# A nanobody against an excinuclease ABC subunit C domain protein

The target, an excinuclease ABC subunit C domain protein from Cyanophyceae: MASYPSFSVDQILSNPNAVNPWLLEAKPFTQKRELPSVAAIYFVLRADEILYSGSSINLRKRWNGSGHRISQLIVDRPLENEIQLTWLRCQGNQRLYLQNMEMALIRGLDPLLNKTFKRTKNK

The starting nanobody: QVQLQESGGGLVQAGGSLRLSCAASGNIDSIYVMGWYRQAPGKEREFVAAIERDGRTQYADSVKGRFTISRDNAKNTVYLQMNSLKPEDTAVYYCASPPYGYWGQGTQVTVSS

A model of the two together, with the target as the first chain:
């Protein structure tokens, strides 16, 4: 239905700051059950802040399962009504590079909480 | 709630210019990004341009160098200056406040040969 910015693997790896998380596909955290079942790099946004970036082979399962530390932090603070989830779909060969793209985006965009929550995305 | 109202659309010859306006009202303090999207008949809505509260801008490749987005914070209004218009720019243009999903009603831009 809607067209969103798309990026090649090379574009993300060489210039992650070209990605604007606010312009991507989005759902409020309170609607996380409606997230698509896709491989994606995702962003946790609060107003003008990027709180966290991660990746998943299945975005819906990631945000609706147990053991997801950033999801738990959002509930515990609580921040549920302030959080937008946005994501870049990764299709075809992009799925092979999820970790590389995630790491580039974390380095370039410097989300506030990633130093606190790193390493949960190892294969 | 945020309300967005577009204006400035119309009919123009190829090579001409138009300036679109988007006035925002309501609870606008929560909005960081405002932007323009367009939808031609039979096509998906596509990104055109965006401006962040701090003035940083982004453009679709198809409009770079021809379109300029700007912001007047005193009027809570965002503008899209469209120069060197082509028939391919014909579409309904929508103002939006991503990612919150507030959209204007759209304004028609028609570029004749």
């Amino acid at each position: 239905m809607a067209s969103y910015p798309s990026f090649s693997v090379d574009q993300i790896l060489s210039n992650p700051n070209a990605v604007n998380p606010w312009l991507l596909e989005a759902k409020p955290f309170t609607q996380k059950r409606e997230l698509p079942s896709v491989a994606a790099i995702y962003f946790v946004l609060r107003a003008d802040e990027i709180l966290y970036s991660g990746s998943s082979i299945n975005l819906r399962k990631r945000w609706n399962g147990s053991g997801h530390r950033i999801s738990q932090l959002i509930v515990d603070r609580p921040l549920e009504n302030e959080i937008q989830l946005t994501w870049l779909r990764c299709q075809g060969n992009q799925r092979l590079y999820l970790q590389n793209m995630e790491m580039a985006l974390i380095r370039g965009l410097d989300p506030l909480l990633n130093k606190t929550f790193k390493r949960t995305k190892n294969k | 709630q945020v309300q967005l109202q577009e204006s400035g659309g119309g009919l123009v010859q190829a090579g001409g210019s138009l300036r679109l306006s988007c006035a925002a009202s309501g609870n606008i303090d929560s909005i960081y990004v405002m932007g323009w999207y367009r939808q031609a008949p039979g096509k998906e809505r596509e990104f055109v341009a965006a401006i962040e509260r701090d003035g940083r801008t982004q453009y679709a490749d198809s409009v770079k160098g021809r379109f300029t987005i700007s912001r007047d914070n005193a009027k809570n209004t965002v503008y899209l200056q469209m120069n060197s218009l082509k028939p391919e720019d014909t579409a309904v243009y929508y103002c939006a406040s991503p990612p919150y999903g507030y959209w204007g009603q759209g304004t028609q831009v028609t570029v004749s040969s």

The site centers on the target's helical residues W22 and L23, flanked by N20 and D48 in loops and Q84 and T86 in strands. The binder approaches with its three CDR loops and part of its framework. Numbering is sequential along each chain and follows no antibody scheme.

All structures and effects on binding here are computed, not measured. Each variant is compared with the baseline, the best design so far.

## CDR1 and CDR3 around the target's W22

It would seem that Y to H at position 32 raises predicted affinity. This CDR1 residue rests against the target's W22 and D48 both before and after the swap, so the contacts alone do not explain the gain. A smaller polar ring may sit more comfortably between an indole and a carboxylate. H32 enters the baseline.

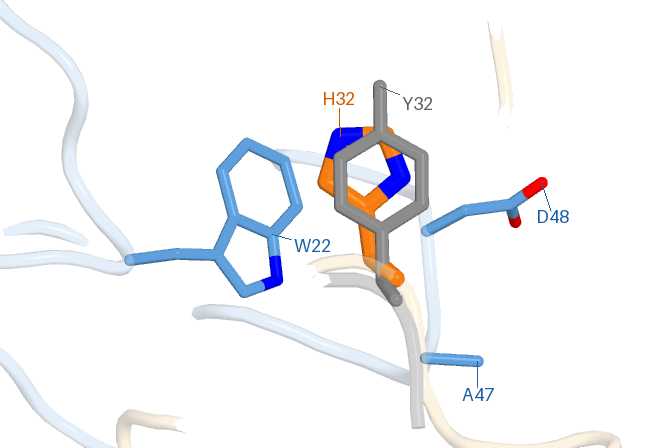
Y to H at position 32, with the old side chain in gray, the new one in orange and the target's W22, A47 and D48 in blue. Here and below, any dashes link polar atoms that lie close in one sampled model; the text follows the consensus of the predictions, so the two can differ.

With R to H at position 53 and P to N at position 99, the binder is predicted to bind far less readily. In CDR2, the baseline's R53 forms a salt bridge with the target's D48, while P99 in CDR3 lies against the target's W22, A26, Q84 and T86. The variant has no reliable pose, so its new contacts are unknown. Histidine is shorter than arginine and mostly uncharged, and asparagine is more polar than proline, but either swap could be responsible.

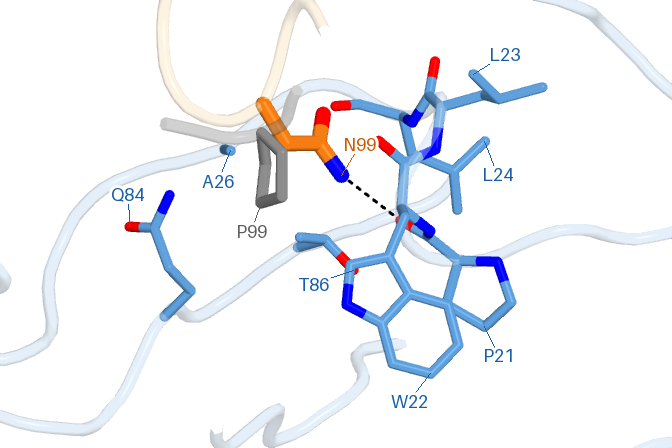
P to N at position 99, near the target's W22, A26, Q84 and T86.

## CDR2 along the target's N17 and N20

R to L at position 56 with Q to R at position 58 probably makes a far worse binder, one the prediction cannot place. In the baseline, R56 hydrogen-bonds to the backbone of the target's N17, and Q58 hydrogen-bonds to the target's N20 while touching L23. Leucine's side chain cannot make such a bond, and arginine brings extra length and charge. Their effects cannot be separated here.

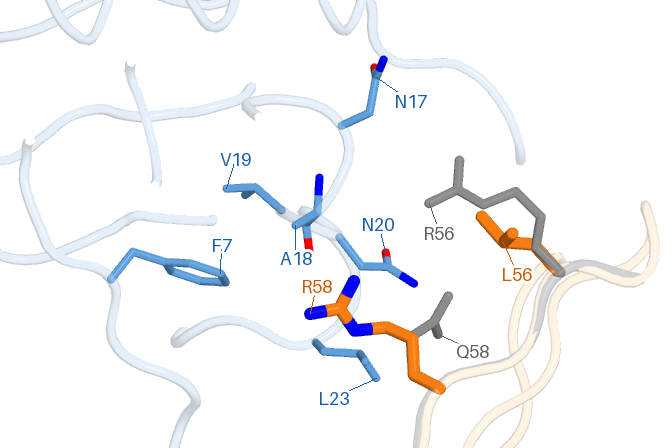
R to L at position 56 and Q to R at position 58, laid onto the baseline's pose near the target's N17, N20 and L23.

R to N at position 56 seems to hurt predicted binding badly, leaving no dependable pose. Asparagine can donate a hydrogen bond, but it is probably too short to reach the target's N17 backbone as arginine does.

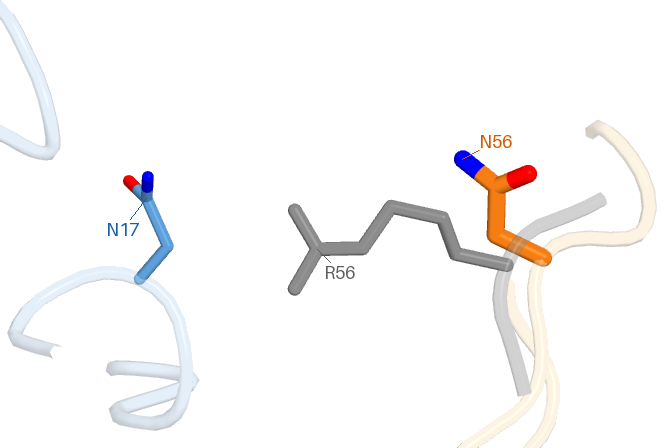
R to N at position 56, beside the target's N17.

E to A at position 52 yields a binder expected to grip far less firmly than the baseline. The binder's E52 hydrogen-bonds to the target's N20. A methyl group cannot replace that carboxylate, which may be why the variant finds no settled placement.

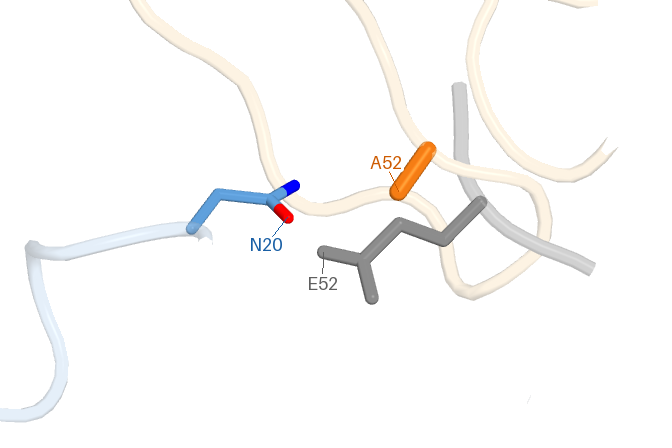
E to A at position 52, beside the target's N20.

E to Y at position 52 also appears to leave predicted affinity far lower, with the pose uncertain. Tyrosine has a hydroxyl, but carries it on a bulky, neutral ring. The target's N20 seems to need a partner with glutamate's shape or charge.

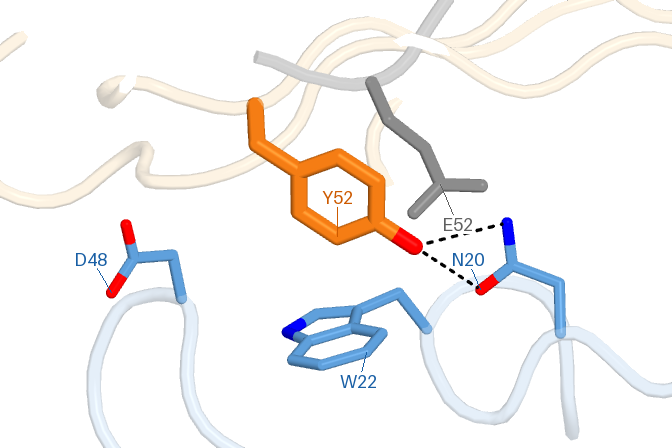
E to Y at position 52, near the target's N20, W22 and D48.

## The loops facing the target's W22, L23 and D48

After H to N at position 32 and P to V at position 99, the modelled binder engages far less readily and has no trustworthy pose. Both original rings touch the target's W22. Asparagine offers less flat surface than histidine, and valine puts a branched side chain where proline was, though neither can be blamed alone.

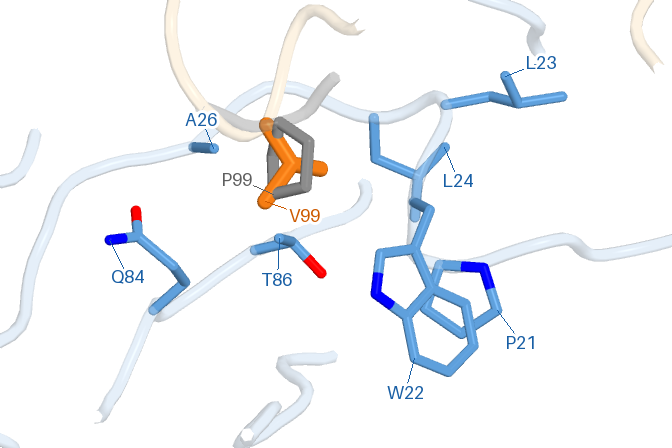
P to V at position 99, near the target's W22, A26, Q84 and T86.

V to Y at position 33 gives what is probably a far worse binder, with no clear docking position. The compact V33 of CDR1 sits against the target's W22, and a tyrosine ring may simply not fit there.

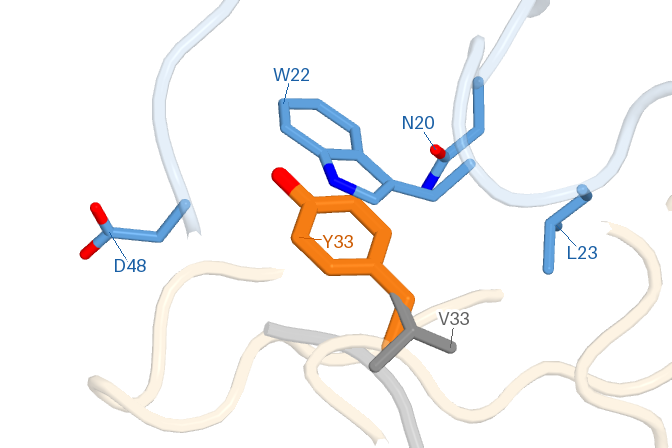
V to Y at position 33, near the target's N20, W22, L23 and D48.

S to K at position 30 with R to K at position 53 seems to damage predicted binding severely. The binder's S30 only grazes the target's A47, while R53 pairs with the target's D48. Lysine keeps the charge at 53 but lacks arginine's broad hydrogen-bonding head, and it adds a new charge at 30. No reliable structure emerges, and the cause could lie at either position.

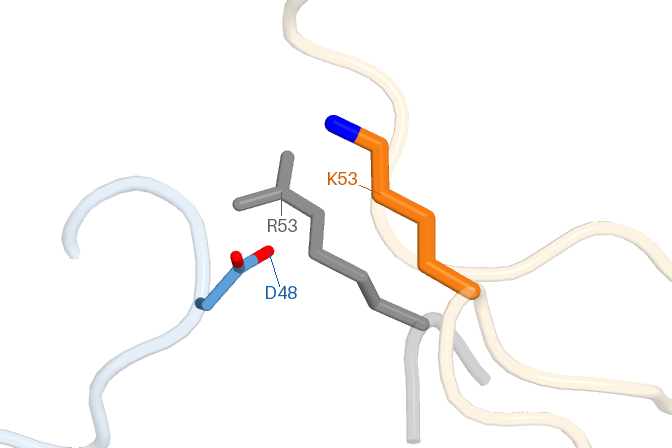
R to K at position 53, beside the target's D48.

R to A at position 53 yields a far weaker predicted grip and no stable placement. Alanine can neither form the salt bridge nor lean on the target's D48. Because this swap comes alone, it suggests that this baseline depends on the arginine.

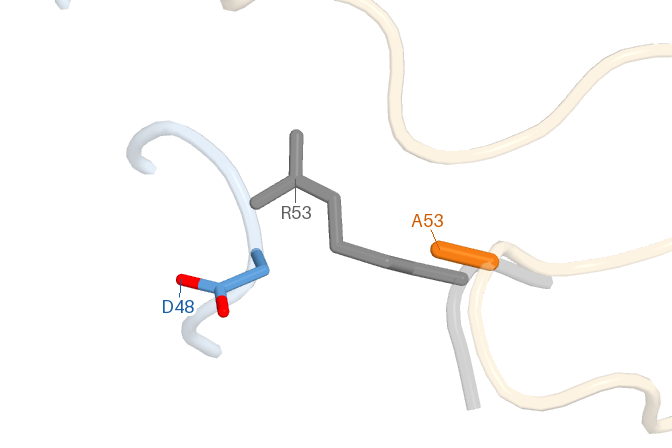
R to A at position 53, beside the target's D48.

It would seem that P to R at position 98 sharply lowers predicted affinity, and the pose becomes unclear. The binder's P98, in CDR3, presses on the target's L23. A long, charged side chain is a poor partner for leucine, and losing proline may also loosen the loop.

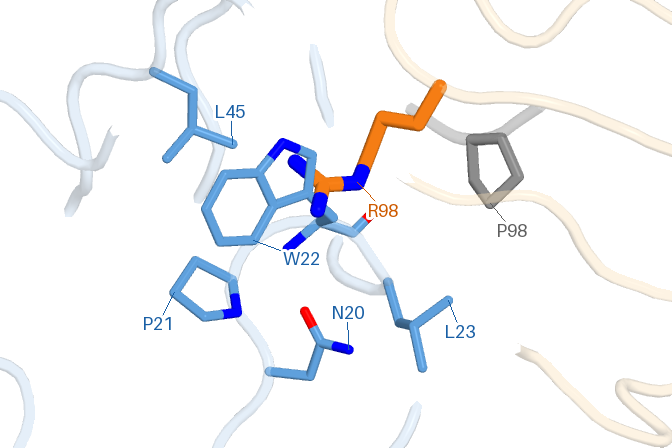
P to R at position 98, laid onto the baseline's pose near the target's W22, L23 and L45.

With H to M at position 32, the binder is expected to bind far less readily and cannot be placed with confidence. Flexible methionine replaces the ring lying against the target's W22 and D48. Histidine and tyrosine both support a pose, so a flat ring probably matters more here than hydrophobicity alone.

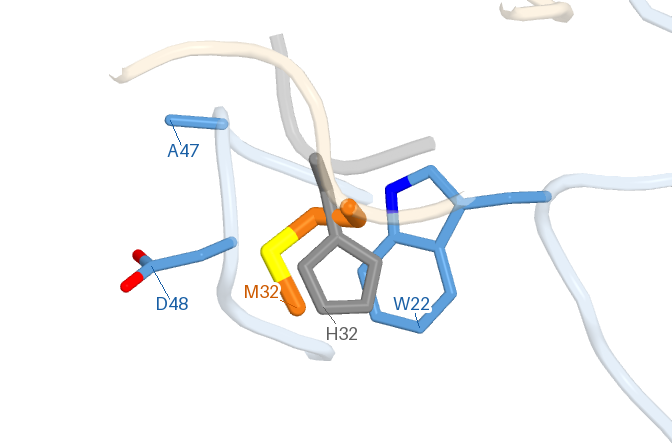
H to M at position 32, near the target's W22, A47 and D48.

S to I at position 30 with P to G at position 99 probably makes a better binder. Where S30 brushed the target's A47, I30 brushes the target's D48. G99 gives up proline's packing on the target's W22, A26, Q84 and T86 and makes a backbone-to-backbone hydrogen bond with W22. Glycine has the backbone NH that proline lacks. So do asparagine and valine, so its small size and flexibility may also count, although all these swaps come paired with others.

The pose shifts too. The binder's V33 gains the target's N20 and L23, and framework Y37 gains the target's Y4. The binder's E44 leaves the target's M1, its F47 leaves the target's L23, and the R53 salt bridge disappears, so that bridge is evidently dispensable in this arrangement. Both swaps enter the baseline, and neither earns the credit alone.

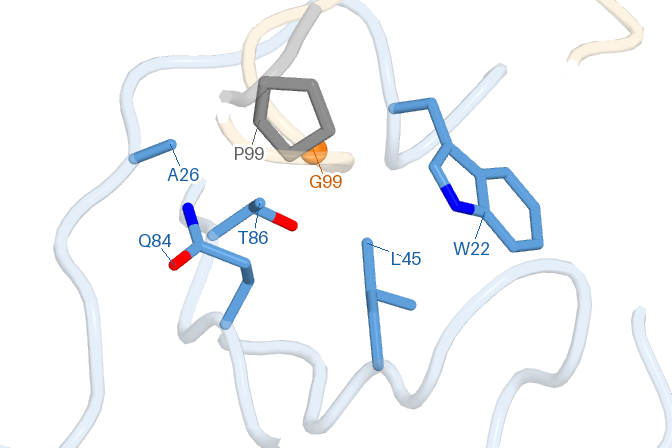
P to G at position 99, near the target's W22, A26, Q84 and T86.

## The CDR2 face and the CDR3 tip

Q to N at position 58 with G to Y at position 101 seems very harmful to predicted binding, and no convincing pose remains. The binder's Q58 now only skims the target's P5, F7, A18, N20 and L23, and G101 skims the target's Q84. Such light contacts explain little. A tyrosine might crowd CDR3 or restrict its backbone, but the shorter amide at 58 could also contribute.

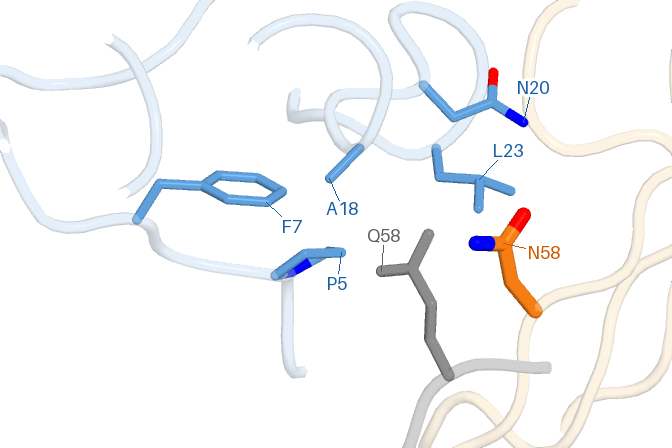
Q to N at position 58, near the target's P5, F7, A18, N20 and L23.

A to I at position 50 yields a binder modelled to hold far less firmly, without a definite pose. The binder's A50, in CDR2, already touches the target's L23. Isoleucine suits leucine chemically, so the likely problem is lack of room.

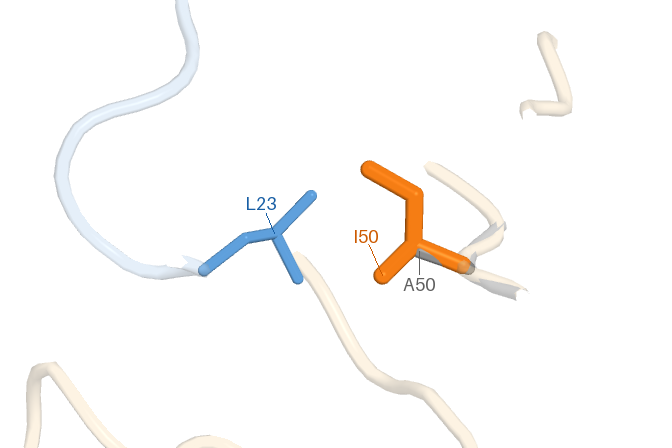
A to I at position 50, laid onto the baseline's pose beside the target's L23.

It would seem that Y to F at position 100 leaves predicted affinity higher. Both rings lie against the target's W22, A47 and D48, and the binder's I30 now also packs on A47. Removing the hydroxyl may spare the cost of burying a polar group and let the loops settle closer. F100 joins the baseline.

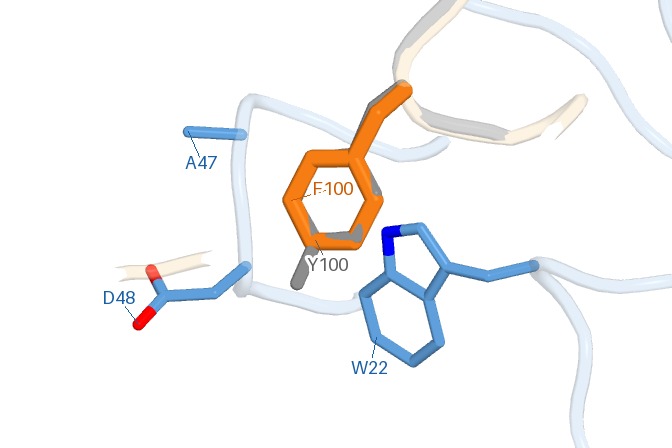
Y to F at position 100, near the target's W22, A47 and D48.

## CDR2 and CDR1 beside the target's N17, N20 and W22

With R to L at position 56, the binder is predicted to bind less readily. R56 has only a faint contact with the target's N17 in this baseline, and L56 keeps no consistent contact at all. The loss is milder than with asparagine earlier, perhaps because the hydrogen bond has already gone. Arginine's reach or charge still appears useful.

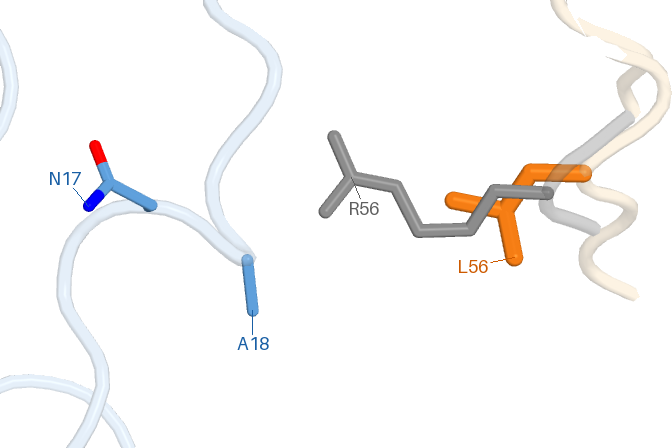
R to L at position 56, near the target's N17 and A18.

H to Y at position 32 with E to R at position 52 probably gives a far worse binder, and its placement is unresolved. The binder's H32 lies on the target's W22, and E52 still hydrogen-bonds to the target's N20. The charge reversal at 52 is the likelier culprit, since other swaps there also fare badly and the starting design accommodates Y32, but this pairing cannot prove it.

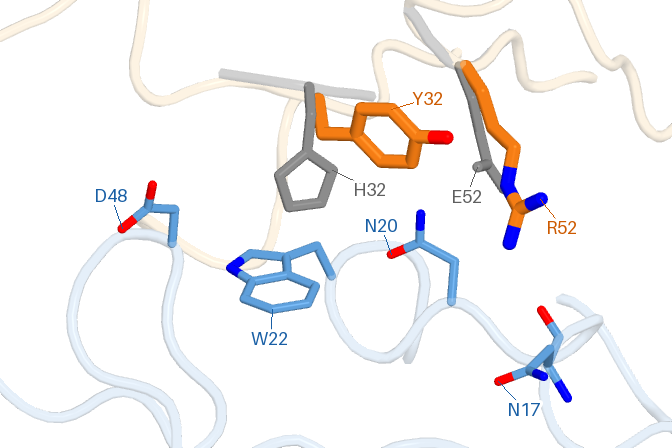
H to Y at position 32 and E to R at position 52, laid onto the baseline's pose near the target's N20, W22 and D48.

## What this target wants from a binder

The best design carries I30, H32, G99 and F100. It is predicted to bind far better than the start, with a confidently modelled interface.

Its sequence: QVQLQESGGGLVQAGGSLRLSCAASGNIDIIHVMGWYRQAPGKEREFVAAIERDGRTQYADSVKGRFTISRDNAKNTVYLQMNSLKPEDTAVYYCASPGFGYWGQGTQVTVSS

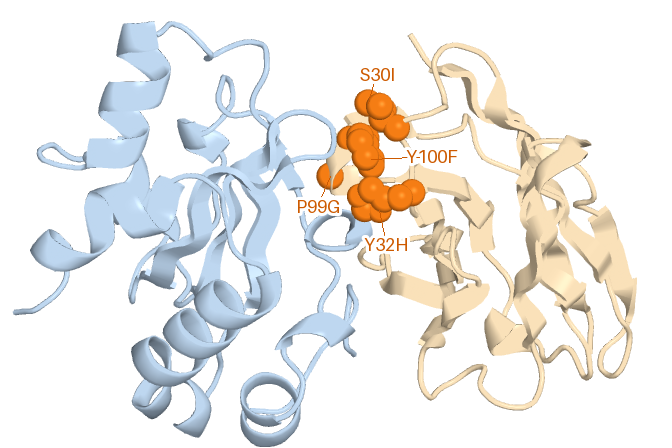
The whole final complex, with the target in pale blue, the binder in pale orange and the side chains that differ from the start as orange spheres.

The predictions favor rings around the target's W22, with histidine at binder position 32 and phenylalanine at 100. F100 and I30 also cover the target's A47 and D48. Glycine at 99, tested only alongside I30, supplies a backbone hydrogen bond to W22.

Around the target's L23, they favor compact nonpolar residues: the binder's V33, A50 and P98, the last also bonding through its backbone to the target's Q84. The target's N20 is best served by glutamate at binder position 52, the only residue tried there that supports a pose.

The binder's framework holds the target's N-terminal stretch, though no swap tests it. E44, E46 and F47 meet the target's S3, F47 also lies on Y4 and P5, and Y37 touches Y4 while hydrogen-bonding to the backbone of L23.

The predictions argue against bulk at binder positions 33 and 50, a long charged side chain at 98, methionine at 32 and any of the tested replacements for E52. They also favor keeping R56 and, more tentatively, R53, whose importance is shown only before the pose shifts.